# A Nanobody Against a GAF Domain

A glutamate projects from a loop of the target, a GAF domain-containing protein from Bacillota, and meets arginines of the starting nanobody. Beside it lie a proline, a partly hydrophobic strand and a helix bearing tyrosine, lysine and leucine. Every structure and outcome here comes from computation, and no affinity has been measured.

Target sequence: MGLIRIQKTTQKVADAIAAVLDVDVSIVDEKLYRVAATGRNKNKIGERLPENCAFEMVEKNKEPMYIENPGSIKACSNCSVKGKCDVMSTIGYPIIDSDKLIGVIGIIAFDMRQKERIHKNYKSLLIFLGTLGSLISESLSNLKLTCCASKTY

Starting nanobody: QVQLVETGGGLVQAGGSLRLSCAASGRTIDDYTMAWFRQAPGTEREFVALIFIGGFTRYADSVKGRFVISRDNDKNMAYLQMNSLKSEDTAIYYCGARNAPYITGYTLGRKYAYWGQGTQVTVSS

Backbone model:
């Protein structure tokens, strides 16, 4: 059962992050399809992320990442959109449900103002994203329990 | 320049518990991911647990449910609580630290920049 089942909740989380922090947000599922987005990537909901992107590394490593300068790192050297990527900075945070990765919350800077906001606040952002990821995970778990609880043995 | 010193190792019977401590000096650990690795004789150093600056934790499958990593940034300490110890947990345990978040505009590939000397944990049956 994937994040698409709680798309409205997931979109509300993305919108709340964007409203408070004035950054672009993308939330993707375990297959790297964009389930929710704000700002520049809003028209890309339902599309898969580029191959070898930063959020794919978050998915594979199952740990948060802050990439201050994406174009200057080796991980971005193999990205399928290298040279066309406008991302100036990003944080990716894994969403874990019962030890299983179910998605990634991404905060994205496309300009210097957003980049500086992320840089100045990255520790607080990591704590905040951890809390929001847990809420998303709990929302999905509650949906699973409701579906299963309706069955009689 | 972070120096790491592990303590709390020793001999313990199977089923018992130990708490490892990692004291950091030189800089605060506020900006670092802290982790524990272990190495038994004849094996490669293996991941045990990590704790990110935001409190996110991850464990090797072999220790899930038995080990708990924690940190106390005010005391500049990381800890590994090891419960329900088994003979296969016998190893030298190393505390490691890396810049967290990783990748600040430097070259890719630095996983853990700082290591302690290690502390021996021996689990007897």
């Amino acid at each position: 059962m994937g994040l698409i089942r709680i798309q409205k909740t997931t979109q509300k989380v993305a919108d709340a992050i964007a409203a408070v922090l004035d950054v672009d947000v993308s939330i993707v599922d375990e297959k790297l399809y964009r389930v929710a987005a704000t700002g520049r990537n809003k028209n890309k909901i339902g599309e898969r992320l580029p191959e070898n992107c930063a959020f794919e590394m978050v998915e594979k490593n199952k740990e948060p990442m802050y990439i201050e300068n994406p174009g200057s790192i080796k991980a971005c050297s193999n990205c399928s959109v290298k040279g066309k990527c406008d991302v100036m900075s990003t944080i990716g945070y894994p969403i874990i449900d019962s030890d299983k990765l179910i998605g990634v919350i991404g905060i994205i800077a496309f300009d210097m103002r957003q980049k500086e906001r992320i840089h100045k606040n990255y520790k607080s952002l990591l704590i905040f994203l951890g809390t929001l990821g847990s809420l998303i995970s709990e929302s999905l778990s509650n949906l699973k329990l409701t579906c299963c609880a309706s069955k009689t043995y | 320049q972070v120096q790491l010193v592990e303590t709390g190792g020793g001999l313990v019977q199977a089923g018992g518990s130990l708490r490892l401590s990692c004291a950091a000096s030189g800089r605060t650990i506020d900006d670092y991911t802290m982790a524990w690795f272990r190495q038994a004789p004849g094996t490669e150093r293996e991941f045990v647990a990590l704790i990110f600056i935001g409190g996110f934790t991850r464990y090797a499958d072999s220790v899930k449910g038995r080990f708990v990593i924690s940190r106390d940034n005010d005391k500049n300490m990381a800890y590994l609580q090891m419960n329900s110890l088994k003979s296969e947990d016998t190893a030298i345990y190393y505390c490691g630290a890396r810049n967290a978040p990783y990748i600040t505009g430097y070259t890719l590939g630095r996983k853990y920049a700082y290591w302690g000397q290690g502390t021996q944990v021996t689990v007897s049956s």

Numbering is sequential along each chain, with no antibody scheme. Substitutions are always in the nanobody, and each mutant is compared with the parent sequence, meaning the best design so far.

## CDR2 and CDR3 around the target's Glu63 and Pro64

Leu50 to Phe in CDR2, together with Ile103 to Pro in CDR3, is predicted to be harmful. In the parent, Leu50 grazes the target's Glu63 and Ile103 rests against its Met65 and Ile67. The mutant cannot be placed reliably. Proline may distort CDR3, or phenylalanine may crowd the glutamate.

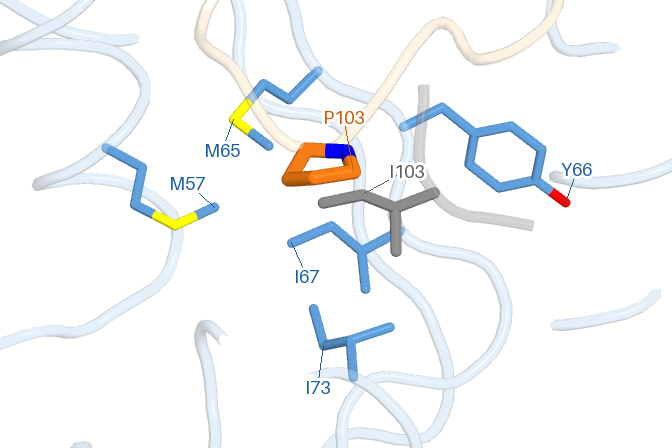
Ile103 to Pro, overlaid on the parent's pose near target Met65 and Ile67, with the old side chain gray, the new one orange and target residues blue. In every panel, a dashed line is a polar contact in that particular model; only those that persist from model to model count as bonds in the text.

The modelled interaction gets weaker with Leu50 to Lys, Phe52 to Tyr and Ile53 to Glu, all in CDR2. Phe52 ordinarily covers the target's Pro64 and Leu126, while Ile53 lies against its Tyr122 and Leu126. No dependable pose emerges. Burying polar groups on this greasy patch is plausibly costly, though no single substitution can be blamed.

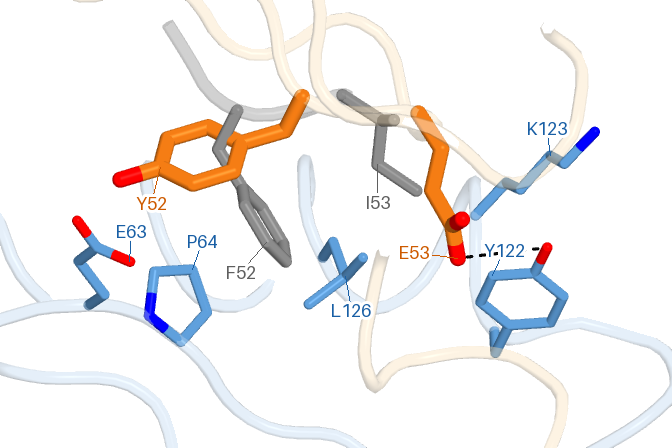
Phe52 to Tyr and Ile53 to Glu, with target Pro64, Tyr122 and Leu126.

Arg58 to Tyr, in CDR2, is disfavored by the calculation. The arginine forms a salt bridge with the target's Glu63 and a hydrogen bond to the backbone of its Asn61, whereas the mutant's placement is uncertain. Tyrosine can donate a hydrogen bond but has no charge, which suggests that the ion pair matters.

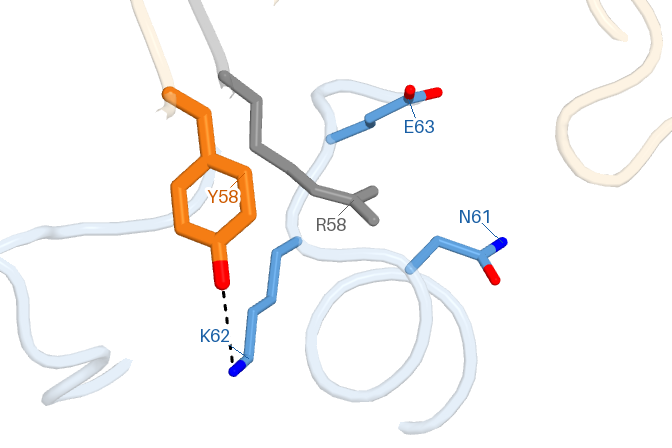
Arg58 to Tyr, beside target Asn61, Lys62 and Glu63.

Pairing Arg58 to Phe with Leu108 to Phe in CDR3 is predicted to be harmful. Phenylalanine can supply neither of the arginine's polar interactions, and the second substitution enlarges a residue that leans on the target's Ala75. With no trustworthy pose, losing the arginine is a sufficient explanation, and the effect at 108 stays unknown.

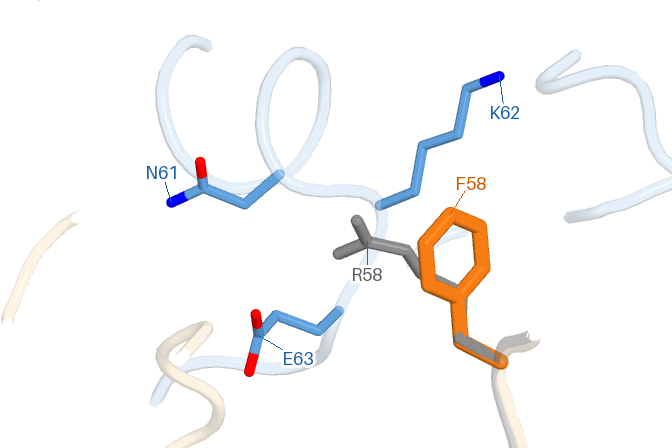
Arg58 to Phe, overlaid on the parent's pose by target Asn61, Lys62 and Glu63.

Phe52 to Ala is predicted to be harmless, with about the same result as the parent, which is retained. The ring's contacts with the target's Pro64 and Leu126 shrink to a light touch on Pro64. Evidently a side chain can sit in an interface and contribute little net benefit.

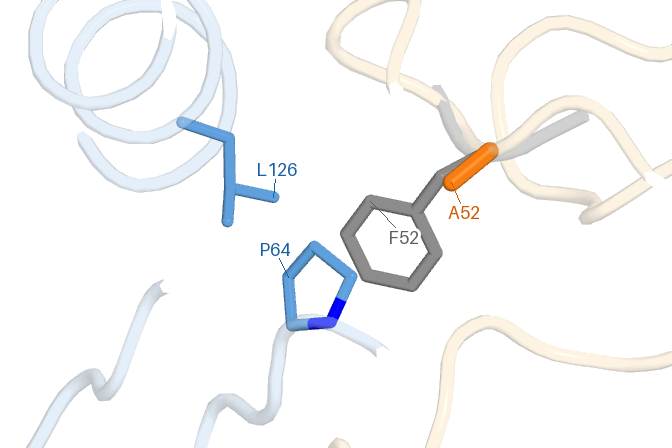
Phe52 to Ala, with target Pro64 and Leu126.

With Pro101 to Arg in CDR3, the modelled interaction gets weaker. Proline sits against the target's Tyr66, and the arginine mutant finds no convincing position. A compact ring that also stiffens the loop probably suits this spot better than a long, flexible cation.

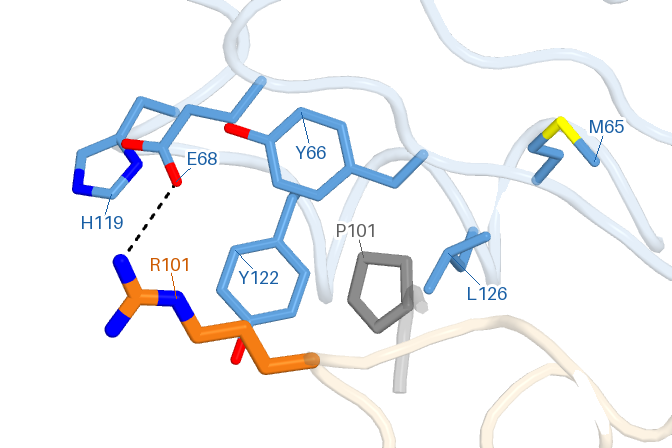
Pro101 to Arg, near target Tyr66, Glu68 and Tyr122.

The calculation disfavors Phe52 to Arg and Gly54 to Asp in CDR2, combined with Ile103 to Val. These bring charges to the Pro64 patch and to a glycine that skims the target's Ile127, while shortening the side chain over its Met65 and Ile67. The complex is too uncertain to separate their effects.

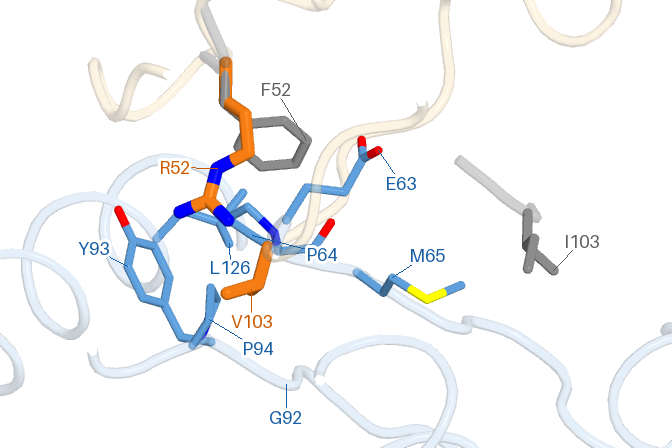
Ile103 to Val and Phe52 to Arg, overlaid on the parent's pose near target Pro64, Met65 and Leu126.

Phe52 to Ile, with Arg98 to Trp and Thr104 to Ile in CDR3, is predicted to be harmful. Arg98 shares the target's Glu63 with Arg58, while Thr104 only brushes its Glu68. No reliable pose remains. Since position 52 tolerates alanine and 104 is peripheral, the lost salt bridge is the likeliest cause, although it is not isolated.

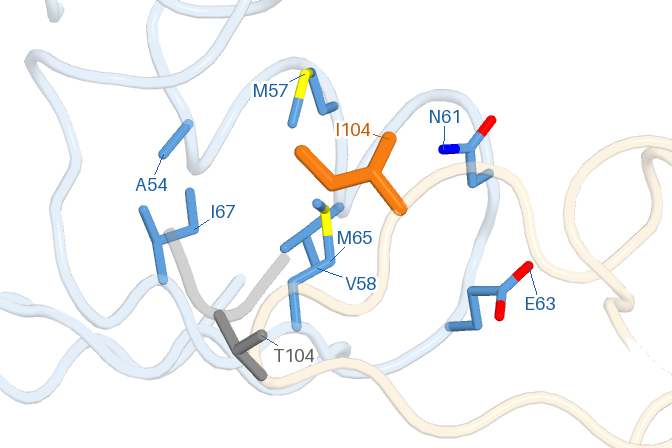
Thr104 to Ile, overlaid on the parent's pose, with target Met57, Met65 and Ile67.

## The target's strand and neighboring helix

Phe52 to Val, with Ala100 to Phe and Arg110 to Tyr in CDR3, is predicted to be helpful and becomes the parent sequence. Alanine made no lasting contact, but Phe100 reaches the target's Pro64, Met65, Tyr66 and Leu126. Neither Val52 nor Tyr110 holds a steady contact. A ring from CDR3 seems to take over the hydrophobic patch that Phe52 vacates, though the gain belongs to the whole set.

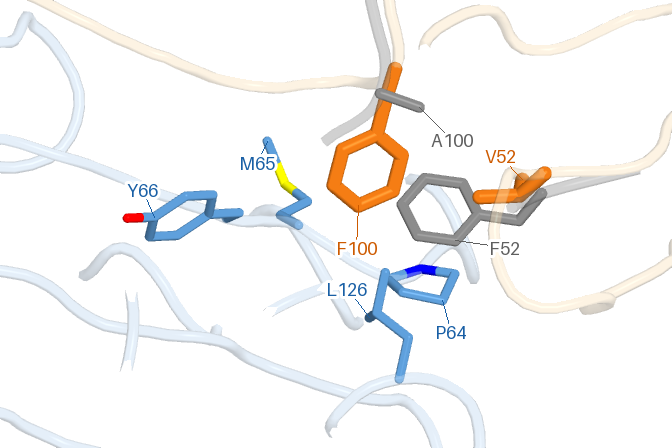
Ala100 to Phe and Phe52 to Val, with target Pro64, Met65, Tyr66 and Leu126.

The modelled interaction gets much weaker with Asp31 to Val in CDR1 and Gly54 to Thr. Asp31 hydrogen-bonds to the target's Tyr122 and forms a salt bridge with its Lys123, neither of which valine can do. Branched threonine may also fit poorly where glycine skirts the target's Leu126 and Ile127. The mutant has no credible pose, and either change could be responsible.

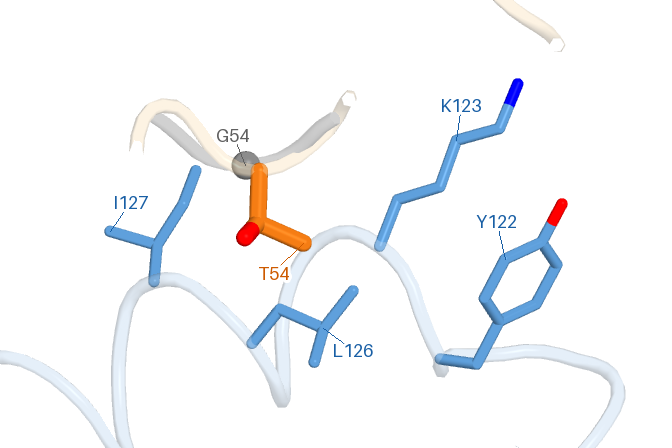
Gly54 to Thr, overlaid on the parent's pose beside target Tyr122, Lys123, Leu126 and Ile127.

Ile103 to Lys is strongly favored by the calculation and is carried forward. Isoleucine lay against the target's Met65, Ile67 and Ile73, with backbone hydrogen bonds to its Tyr66 and Glu68. Lysine instead runs along Glu68 and forms a salt bridge with it. The loop adjusts: the nanobody's Pro101 trades a backbone bond to Tyr66 for close contact with Tyr66 and Glu68, and its Tyr102 loses a hydrogen bond to Glu68. This lone substitution accounts for the gain, probably through charge pairing and the resettled loop.

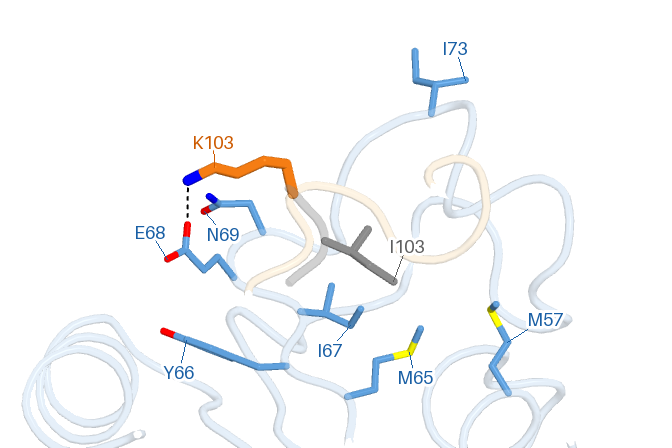
Ile103 to Lys, with target Met65, Tyr66, Ile67 and Glu68.

Gly54 to Asp plus Thr104 to Asn is predicted to be helpful, and both enter the parent sequence. Glycine only skimmed the helix, whereas Asp54 hydrogen-bonds to the target's Tyr93 and nestles against that ring and Leu126. Position 104 just grazes the target's Ser72 before and after. Nearby, the nanobody's Ile53 shifts from Lys123 to Tyr122 and Leu126. The new hydrogen bond is a plausible contributor. Asp54 also appeared in an earlier disfavored mutant, so a combination's result need not apply to each member.

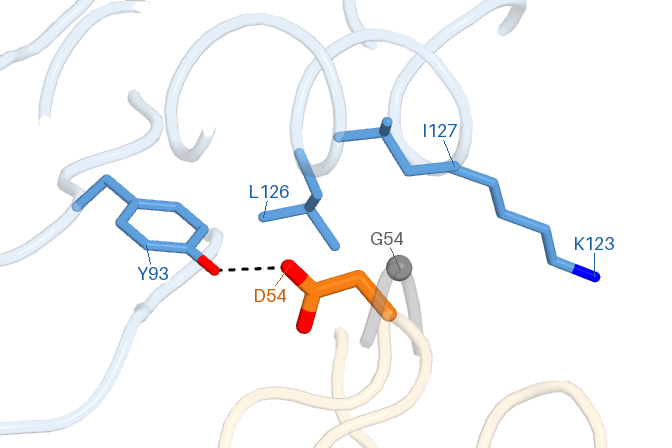
Gly54 to Asp, with target Tyr93, Lys123, Leu126 and Ile127.

## CDR3 from the central patch to the rim

The modelled interaction gets stronger with Gly105 to Asp and Tyr110 to Leu, giving a new parent sequence. Tyr110 has by now settled against the target's Asn61, and leucine keeps that contact while adding Met65, a suitably nonpolar partner. Position 105 stays peripheral, moving from the edge of the target's Asn69 to its Cys76 and Ser77. The nanobody's Tyr106 gains contact with the target's Cys53 and Ala54, so the loop may be better seated overall.

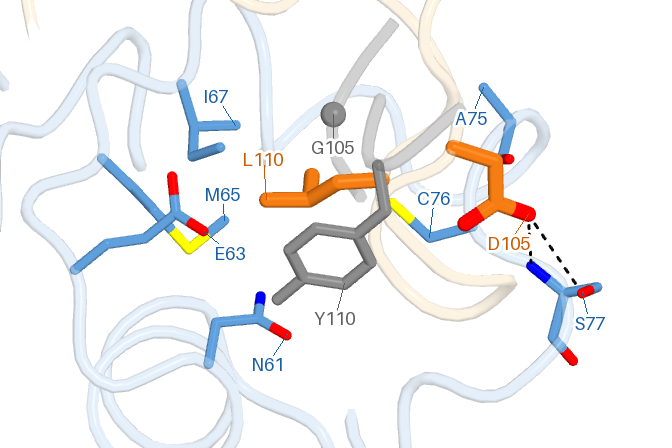
Tyr110 to Leu and Gly105 to Asp, with target Asn61, Met65, Cys76 and Ser77.

Leu110 to Pro is predicted to be harmless but brings no clear gain, so leucine stays. Proline keeps the target's Asn61 and gives up its Met65, which the nanobody's Tyr102 now contacts. Arg58 also gains a hydrogen bond to the backbone of the target's Lys62. These adjustments may offset the loss.

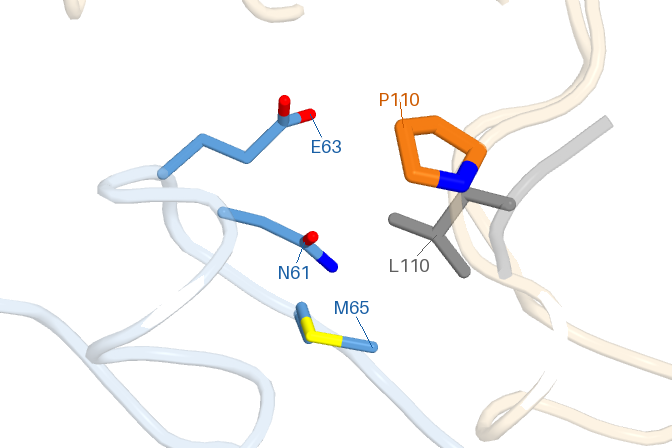
Leu110 to Pro, with target Asn61, Glu63 and Met65.

Phe100 to Trp, Thr107 to Leu and Leu110 to Met are together strongly disfavored by the calculation. Tryptophan touches the same target residues as phenylalanine, now including Tyr122. Leu107 loses threonine's faint contacts, and Met110 exchanges the target's Met65 for Glu63. The salt bridge from Arg58 to Glu63 disappears, as does Tyr102's contact with the target's Ile67. A bulkier ring or the intruding methionine may disturb the fit, so an unchanged set of neighbors does not clear tryptophan.

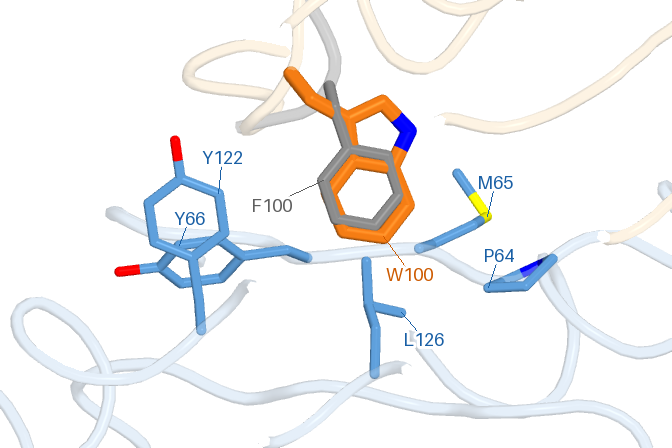
Phe100 to Trp, among target Pro64, Met65, Tyr66, Tyr122 and Leu126.

Phe100 to Ser with Asp105 to Gly is predicted to be very harmful. Serine retains only a slight touch on the target's Tyr66, Gly105 makes no lasting contact, and Arg58 again loses its salt bridge. Uncovering the hydrophobic patch is probably the main cost, although Gly105 may also loosen the loop.

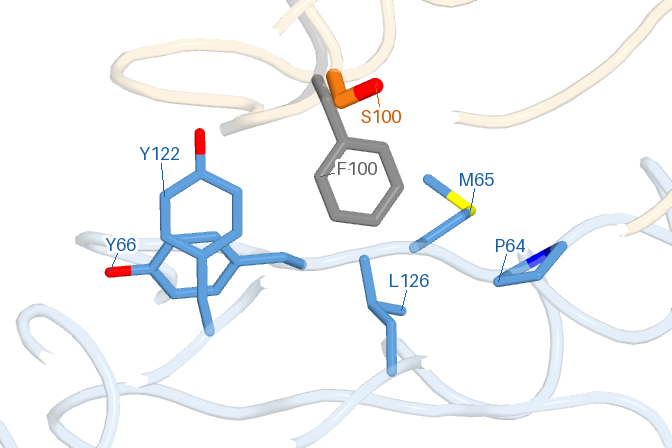
Phe100 to Ser, among target Pro64, Met65, Tyr66, Tyr122 and Leu126.

Under Ile53 to Ala and Asp105 to Pro, the modelled interaction gets far weaker. Alanine is probably too short to cover the target's Tyr122 and Leu126 as isoleucine does, and proline restricts the backbone at a position that merely brushes its Cys76 and Ser77. No pose is reliable enough to tell these explanations apart.

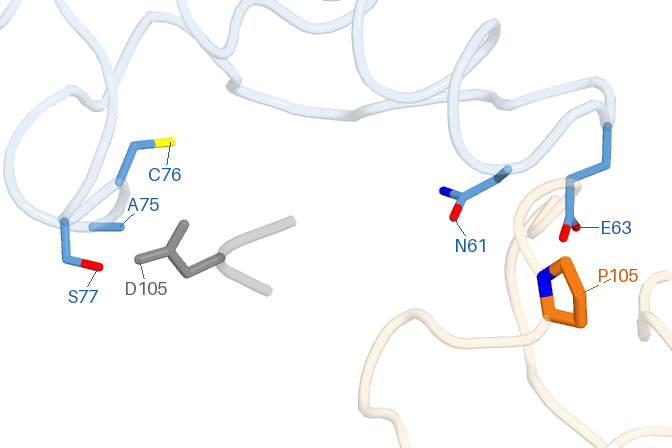
Asp105 to Pro, overlaid on the parent's pose near target Ala75, Cys76 and Ser77.

## What the target asks of a binder

The best design is the parent sequence established by Gly105 to Asp and Tyr110 to Leu. It also carries Val52, Asp54, Phe100, Lys103 and Asn104. Its interface is confidently modelled, and the calculation strongly favors it over the start.

Final nanobody: QVQLVETGGGLVQAGGSLRLSCAASGRTIDDYTMAWFRQAPGTEREFVALIVIDGFTRYADSVKGRFVISRDNDKNMAYLQMNSLKSEDTAIYYCGARNFPYKNDYTLGLKYAYWGQGTQVTVSS

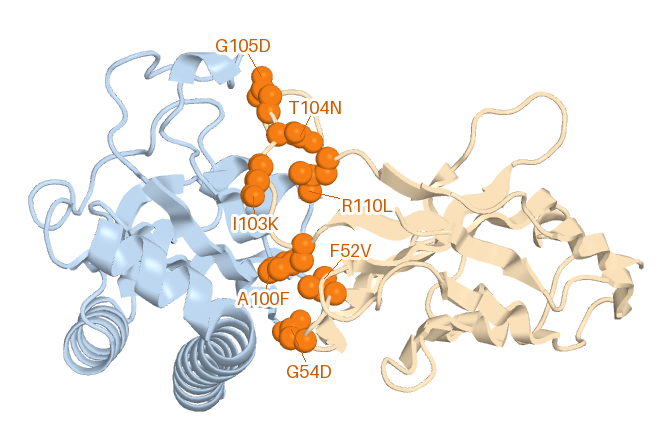
The whole final complex, with the target pale blue, the nanobody pale orange and side chains that differ from the start as orange spheres.

The predictions favor a hydrophobic center bordered by matched charges. Phe100 covers the target's Pro64, Met65, Tyr66, Tyr122 and Leu126, flanked by Ile53 and Pro101, while position 52 can be small. The nanobody's Phe56 lies over the target's Pro64, Tyr93 and Pro94, Tyr106 covers its Met57 and Ile67, and Tyr102 pairs backbone to backbone with its Tyr66 and Glu68, though these three are never substituted.

Around that center, the calculation favors Arg58 and Arg98 facing the target's Glu63, Lys103 facing its Glu68, Asp31 by its Tyr122 and Lys123, and Asp54 by its Tyr93. Position 110 accepts leucine or proline.

The clearest changes to avoid are an aromatic in place of Arg58 and arginine in place of Pro101. With less certainty, because they occur only in combinations, the predictions also argue against removing the charge at 31 or 98, shrinking or charging Ile53, replacing Phe100 with serine or tryptophan, and putting proline at 103 or 105.